Substitutions in a minibinder for the hnRNP L-like RRM domain

The target is an RRM domain of human heterogeneous nuclear ribonucleoprotein L-like.

Target sequence: SVVMVSGLHQLKMNCSRVFNLFCLYGNIEKVKFMKTIPGTALVEMGDEYAVERAVTHLNNVKLFGKRLNVCVSKQ

Starting binder sequence: NRIAKELKNLIQKIMRYAEKATSNEKIVKDFKRKLRKLEKKINKVAGDKSLSDKEKEDKLFKIFDGIAEANREFRRLIQ

Computed backbone of the complex, before any changes:
């Protein structure tokens, strides 16, 4: 069960900070930044309920001058 | 300061989630207290006229790390 998040500050956001932002909503298996889309990461969570909570509570949140886009990913 | 406002808004969302995430009132109270202390630090940074915009941004990122650490501990306690 994977979440895609974009709108991350390219220089300041890293795997640790993404982990700590998402861990509130459930267990995290993996965080991976996409090389092809700057400021975008994939967050693999422990179940679909954790994914649903993350999308609900983090989508459209503004951080460091950018709006986060958080959605379910099939990857 | 827009970044400071963004972080304070995030703190408010986190506090509202915490009330729903567990029935353990002491865990929620302690978490909120940590978050309110961080909110005060955000206000101090935003209002510090001796800091450049870049210095404020760097300090606000460190406060974001504090919010993130509090989130990790809260999650650990309610699992």
């Amino acid at each position: 069960s994977v979440v895609m998040v974009s709108g991350l500050h390219q220089l300041k956001m890293n795997c640790s900070r993404v982990f700590n932002l998402f861990c509130l909503y459930g267990n995290i298996e993996k965080v991976k930044f996409m090389k092809t889309i700057p400021g975008t990461a994939l967050v693999e969570m422990g179940d679909e309920y954790a994914v649903e909570r993350a999308v609900t509570h983090l989508n459209n949140v503004k951080l460091f001058g950018k709006r986060l886009n958080v959605c379910v990913s099939k990857q | 300061n827009r970044i400071a406002k963004e972080l304070k808004n995030l703190i408010q969302k986190i506090m509202r989630y915490a009330e729903k995430a567990t029935s353990n009132e002491k865990i929620v109270k302690d978490f909120k207290r940590k978050l309110r202390k961080l909110e005060k630090k955000i206000n101090k940074v935003a209002g510090d006229k001796s800091l450049s915009d870049k210095e404020k941004e760097d300090k606000l990122f460190k406060i974001f790390d504090g919010i993130a650490e509090a989130n990790r501990e809260f999650r650990r306690l309610i699992q």

Every structure and outcome here comes from a computed prediction, and none from a measurement.

Trial 1. In helix 3, binder R75 rests on target G26, with its positive charge near that of target R53. What does R75H do?

Result: The modelled interface deteriorates, so the starting design remains the parent sequence, the one on which trials are built. Histidine touches target C23, G26 and N27, hydrogen bonding to N27 and the C23 backbone. These contacts do not explain the decline, though a new repulsion between binder K54 and target K12 may contribute.

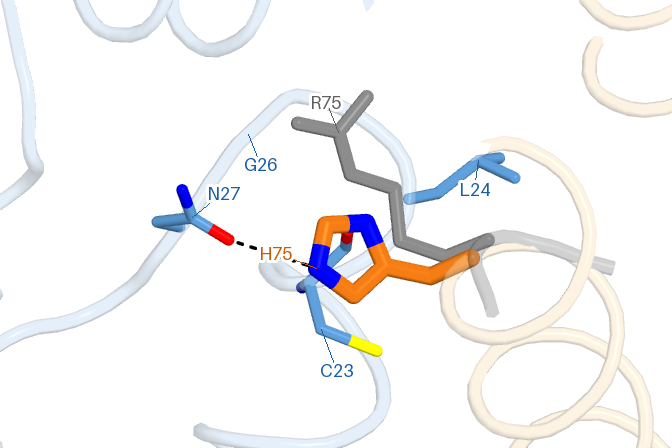
R75H beside target C23, L24, G26 and N27, with the old side chain gray, the new one orange and target residues blue. Throughout, dashed lines are the polar contacts of just the one model drawn; the text counts only contacts that most of the models share.

Trial 2. Binder L10, in helix 1, only grazes target L21, V61 and L63. How does L10G fare?

Result: The variant is far less likely to bind, by the model. Glycine makes no lasting target contact, and binder L7 and Y17 lose touch with target F64 and R53, respectively. Removing leucine probably leaves a hydrophobic cavity, and glycine may also loosen the helix.

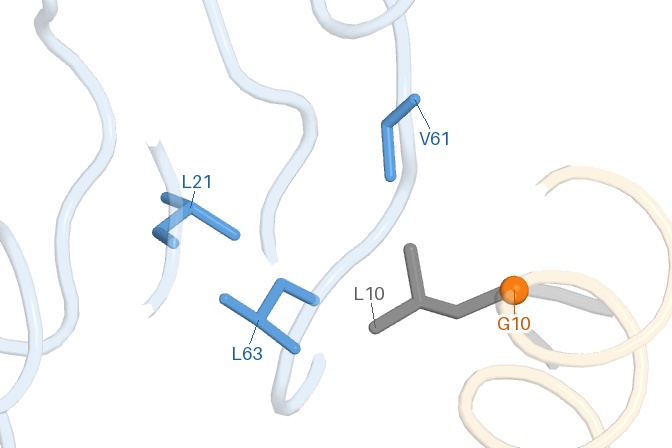
L10G with target L21, V61 and L63.

Trial 3. Binder Y17, in helix 1, lies against target L24, Y25, R53 and H57 and hydrogen bonds to the L24 backbone. What follows from Y17Q?

Result: The calculation strongly disfavors it. Glutamine still reaches target L24 and Y25, but loses R53, H57 and the hydrogen bond, while several contacts shift elsewhere. A flexible polar side chain seems a poor replacement for a broad ring on this surface.

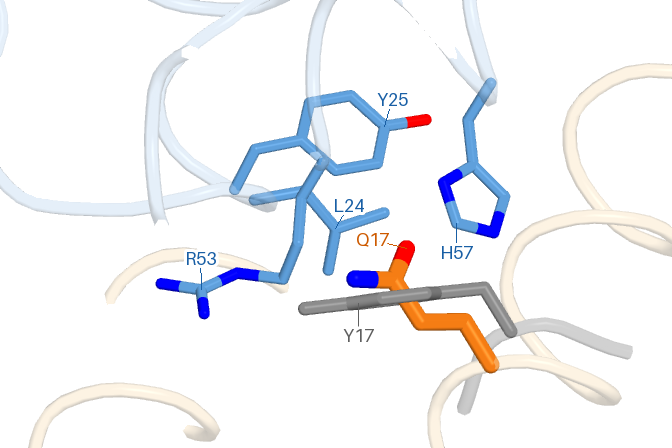
Y17Q with target L24, Y25, R53 and H57.

Trial 4. Binder R2, in helix 1, has no consistent target partner, while R75 sits on target G26, near target R53. What happens with R2S/R75A?

Result: The modelled interface improves, and this variant becomes the parent sequence. S2 remains without a partner, A75 nestles against target C23, and binder N71 gains a hydrogen bond to the target N20 backbone. The binder's L7 contact with target F64 and D58 salt bridge to target K12 drop away. A small, neutral residue at 75 may relieve repulsion and let helix 3 settle closer, but neither substitution is tested alone.

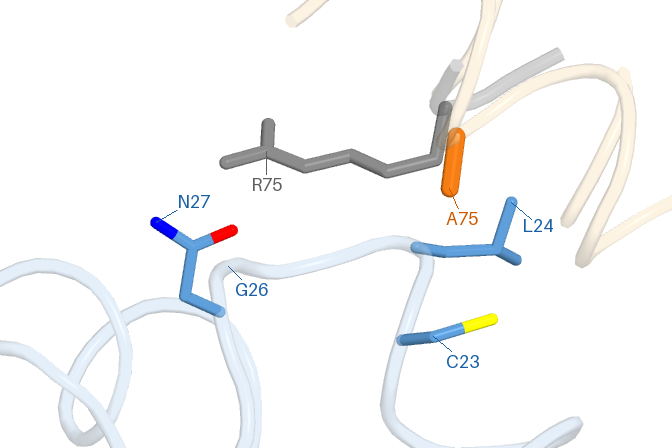
R75A with target C23, L24, G26 and N27.

Trial 5. Binder A75 now touches target C23. What is the effect of A75L?

Result: Leucine is computed to be highly unfavorable. It still meets target C23, and binder D58 even regains its salt bridge to target K12, so the contacts offer little explanation. Taken with the histidine result, this suggests that bulk at 75 interferes with how the helix sits.

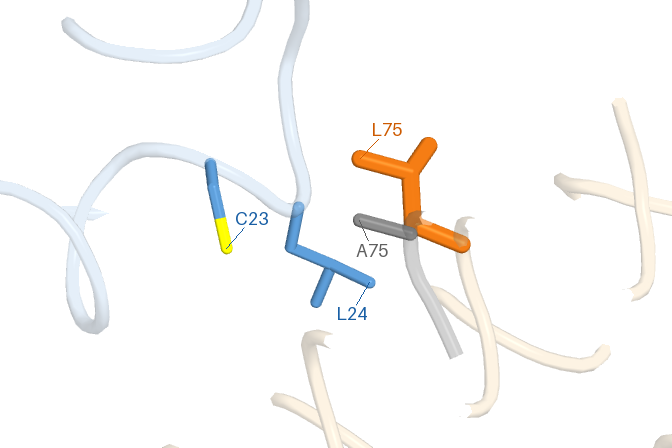
A75L with target C23 and L24.

Trial 6. Binder D65, in helix 3, forms a salt bridge with target R17. Does D65A change the prediction?

Result: The modelled interface is about as good as before, and the parent sequence keeps D65. Alanine gives up the salt bridge and finds no other partner. The charge pair may be worth little more than the interactions with water that it replaces.

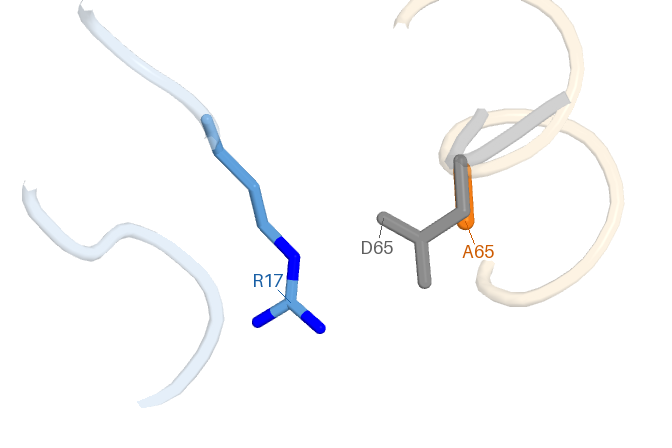
D65A with target R17.

Trial 7. Binder Y17 contacts target L24, Y25 and H57 and hydrogen bonds to the L24 backbone, while binder R72, in helix 3, leans on target F19 and N20. What does Y17F/R72N do?

Result: The pair is computed to be roughly neutral and is not carried forward. F17 keeps the same neighbors without the hydrogen bond, and N72 trades arginine's packing for a hydrogen bond to target N20. Alongside Y17Q, this suggests that the ring matters more than its hydroxyl, although the paired substitutions could offset each other.

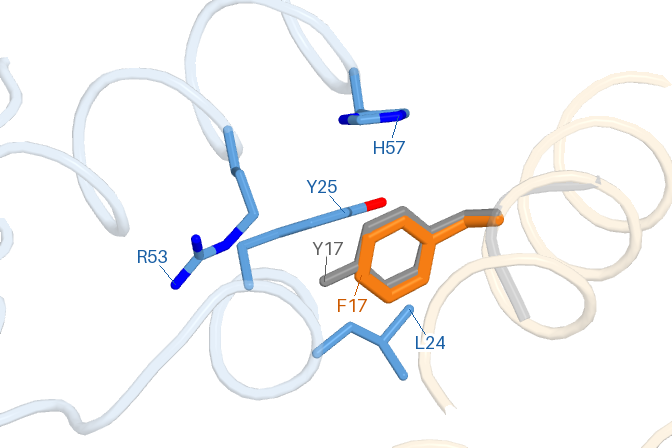
Y17F with target L24, Y25, R53 and H57.

Trial 8. In the parent sequence, binder L10 presses on target L21. Binder N71, in helix 3, touches target L24 and hydrogen bonds to the target N20 backbone. How does L10N/N71I compare?

Result: The modelled interface deteriorates sharply. N10 leaves target L21 and hydrogen bonds to the target K62 backbone, I71 keeps target L24 but loses its hydrogen bond, and binder K13 parts from target V61. A polar group in a hydrophobic spot and the missing bond at 71 are both plausible costs, which this trial cannot separate.

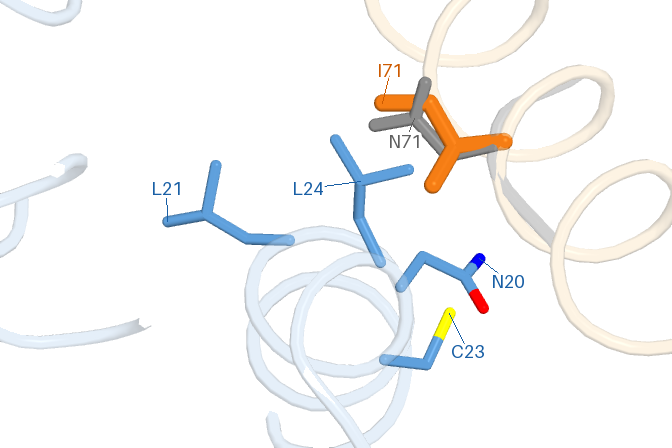
N71I with target N20, L21, C23 and L24.

Trial 9. Binder D65 pairs with the positive charge of target R17. What comes of D65Y?

Result: The calculation has no clear preference, so D65 stays. Tyrosine lies against target R17 in place of the salt bridge, while binder F64 loses contact with that arginine. Since alanine is also tolerated, position 65 appears to need no particular chemistry.

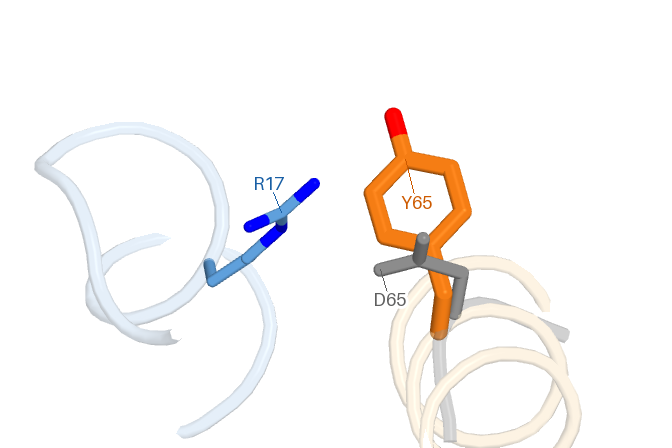
D65Y with target R17.

Trial 10. Binder E6, in helix 1, runs along target K62 and L63 and hydrogen bonds to the backbone of target F64 and G65. Binder E57, in helix 3, has no persistent target contact. What about E6I/E57R?

Result: By the model, this variant is much less likely to bind. It cannot be placed reliably on the target, so its contacts are unknown. Isoleucine cannot form glutamate's hydrogen bonds, and arginine reverses the charge at 57, but the decline cannot be assigned to either alone.

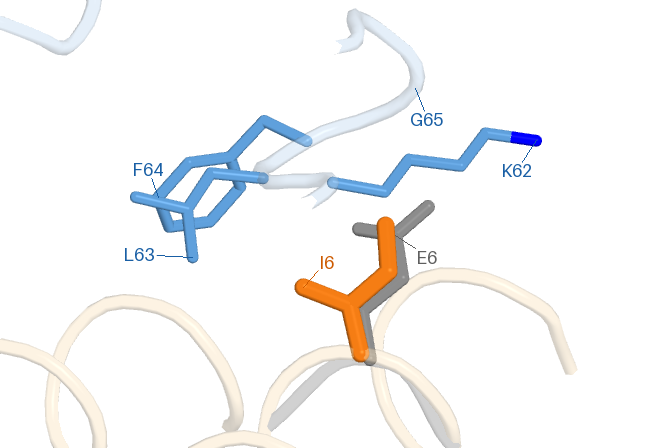
E6I, with the variant laid onto the parent sequence's pose, beside target K62, L63, F64 and G65.

Trial 11. Binder N71 bonds to the target N20 backbone and touches target L24. What does N71A do on its own?

Result: It is disfavored by the calculation. Alanine keeps the L24 contact but loses the hydrogen bond, and binder F74 slips off target L24. New contacts from binder D58 to target K12 and binder R72 to target C23 do not compensate. The asparagine amide probably helps hold helix 3 in position.

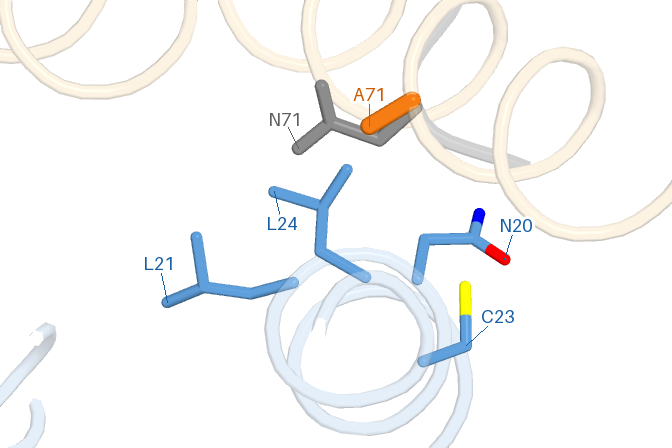
N71A with target N20, L21, C23 and L24.

Trial 12. Binder F61, in helix 3, sits among target K12, R17 and F64. How does F61V fare?

Result: The variant is more likely to bind, by the model, and V61 enters the parent sequence. Valine keeps target K12 and F64 but no longer reaches R17. No added contact explains the gain, though a compact hydrophobic side chain may fit more easily against these target loops.

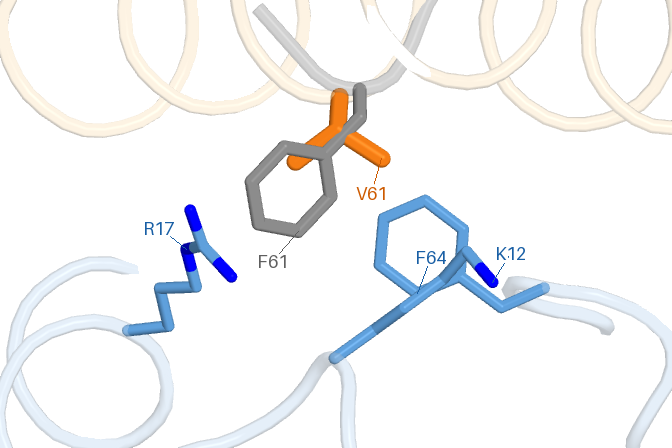
F61V with target K12, R17 and F64.

Trial 13. Binder K20, in helix 1, has no regular target partner, while N71 holds the target N20 backbone and touches target L24. What is the effect of K20M/N71D?

Result: The combination is computed to be unfavorable. M20 just brushes target H57, D71 stays on target L24 without the hydrogen bond, and binder L10 loses target L21. Charged aspartate cannot donate a hydrogen bond to a backbone carbonyl. That explanation would agree with N71A, although K20M may share responsibility.

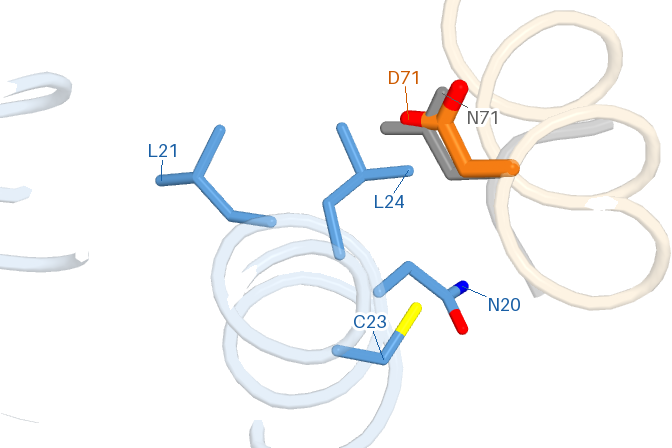
N71D with target N20, L21, C23 and L24.

Trial 14. Binder A68, in helix 3, rests against target N20. What happens with A68G?

Result: The calculation favors it, and G68 joins the parent sequence. Glycine only skims target N20, while binder F64 gains a contact with target L21. Glycine usually costs helix stability, but losing the methyl group here may let neighboring side chains approach the target more closely.

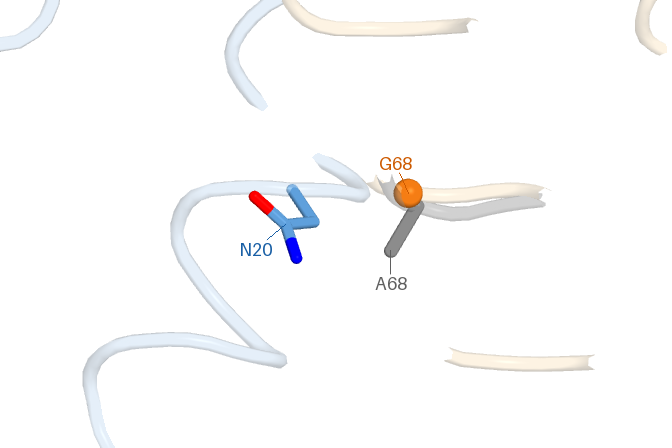
A68G with target N20.

Trial 15. Binder F64, in helix 3, is surrounded by target M13, R17, L21, L63 and the target's own F64. What does F64V do?

Result: Predicted binding hardly changes, and the parent sequence keeps phenylalanine. Valine retains only target F64, and binder L10 loses target L21. The contacts do not explain why so much packing can go at so little cost.

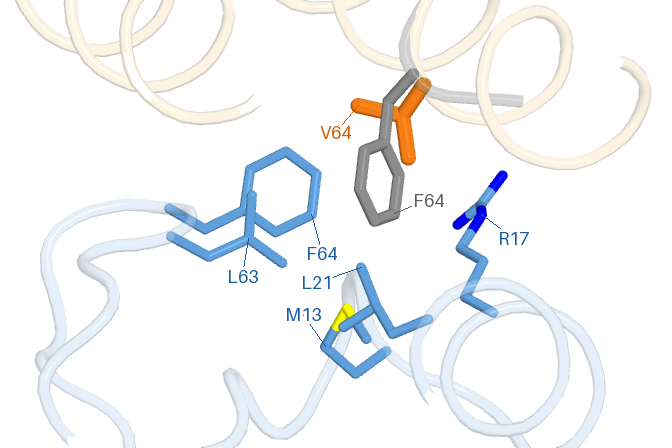
Binder F64V with target M13, R17, L21, L63 and F64.

Trial 16. Binder I14, in helix 1, leans on target L24. How does I14T compare?

Result: The modelled interface holds about level, and I14 is retained. Threonine scarcely reaches target L24, and binder L10 separates from target L21. Other binder residues, including Y17 and F74, also cover L24, which may cushion the loss.

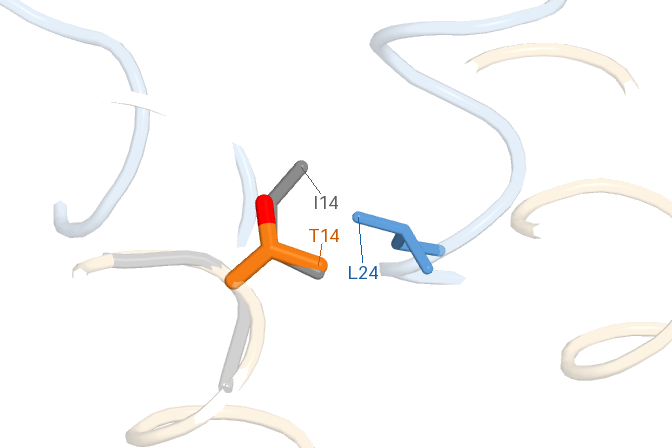
I14T with target L24.

Trial 17. Binder E6 touches target K62, L63 and F64 and hydrogen bonds to the backbone of target F64 and G65. What follows from E6F?

Result: The variant is about as likely to bind, by the model, and E6 stays. Phenylalanine contacts only target K62, so the hydrogen bonds appear dispensable in this parent sequence. The earlier E6I/E57R decline may therefore reflect the charge reversal at 57 or something specific to isoleucine.

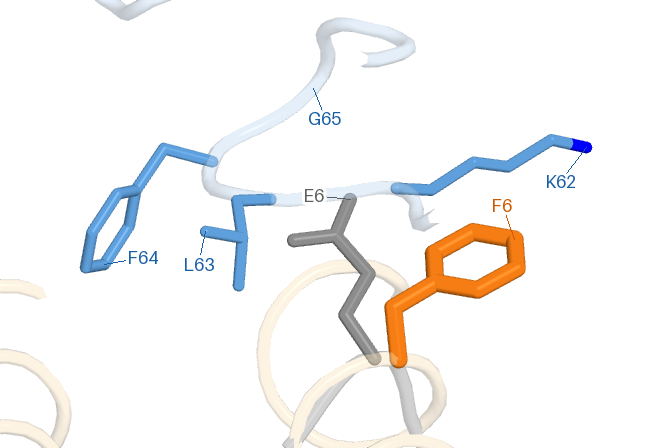
E6F with target K62, L63, F64 and G65.

Trial 18. Binder F64 spans target M13, R17, L21, L63 and F64. What does F64I do?

Result: It is computed to be about neutral and is not adopted. Isoleucine keeps target R17, L63 and F64 while giving up M13 and L21. Together with valine, it suggests that a smaller hydrophobic side chain suffices here.

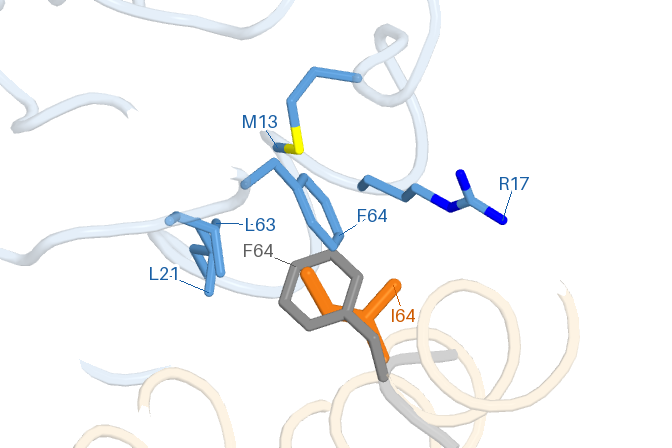
Binder F64I with target M13, R17, L21, L63 and F64.

Trial 19. Binder E55, in helix 3, makes no sustained contact with the target. Does the charge reversal E55K matter?

Result: The calculation is essentially indifferent, and the parent sequence stands. Lysine finds no target partner either, so this position probably lies too far away for its charge to count.

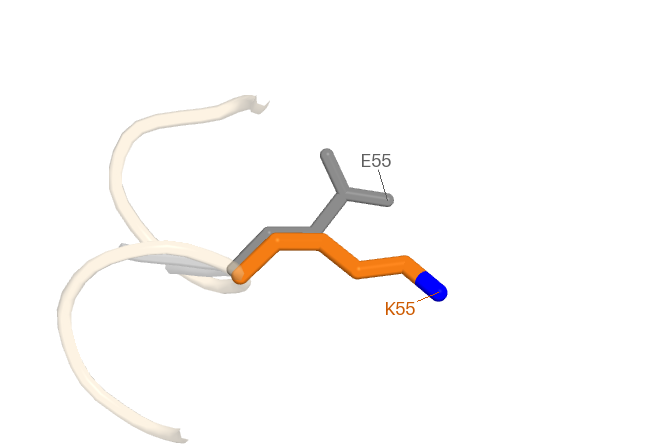
E55K, with no target residue near enough to be drawn.

The best design overall is the one from trial 14, carrying R2S/F61V/A68G/R75A. By the model it is far more likely to bind than the starting design, and its interface is predicted with confidence.

Final binder sequence: NSIAKELKNLIQKIMRYAEKATSNEKIVKDFKRKLRKLEKKINKVAGDKSLSDKEKEDKLVKIFDGIGEANREFARLIQ

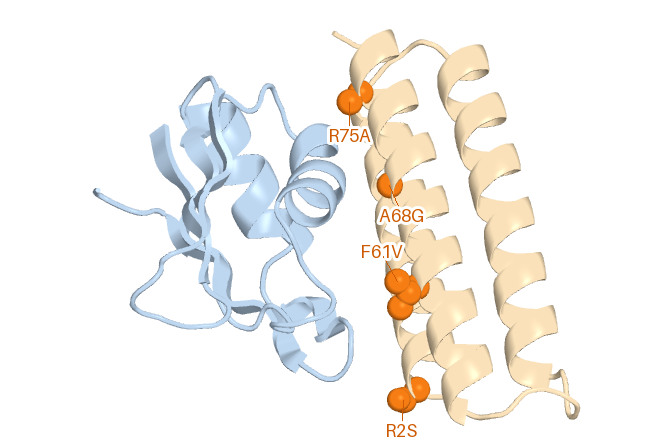
The final complex, with the target pale blue, the binder pale orange and side chains that differ from the start as orange spheres.

The predictions favor a binder whose helices 1 and 3 cover the hydrophobic surface around target L21 and L24. The positions that appear to carry this interface are binder 10, with leucine against target L21; binder 17, with an aromatic ring across target L24, Y25 and H57; and binder 71, with asparagine bonded to the target N20 backbone.

Along helix 3, the predictions prefer compact residues: valine at binder 61 beside target K12 and F64, glycine at 68 opposite target N20, and probably alanine at 75 against target C23. Binder 64 accepts each hydrophobic side chain tried, and there is latitude at 14, 55 and 65, and at 6 for phenylalanine.

The calculations argue against stripping the side chain from binder 10, removing the ring at 17, losing the amide at 71 and adding bulk at 75. A positive charge at binder 57 also deserves caution, since E57 forms a salt bridge with target K12 in the final model, although that reversal is never tested alone.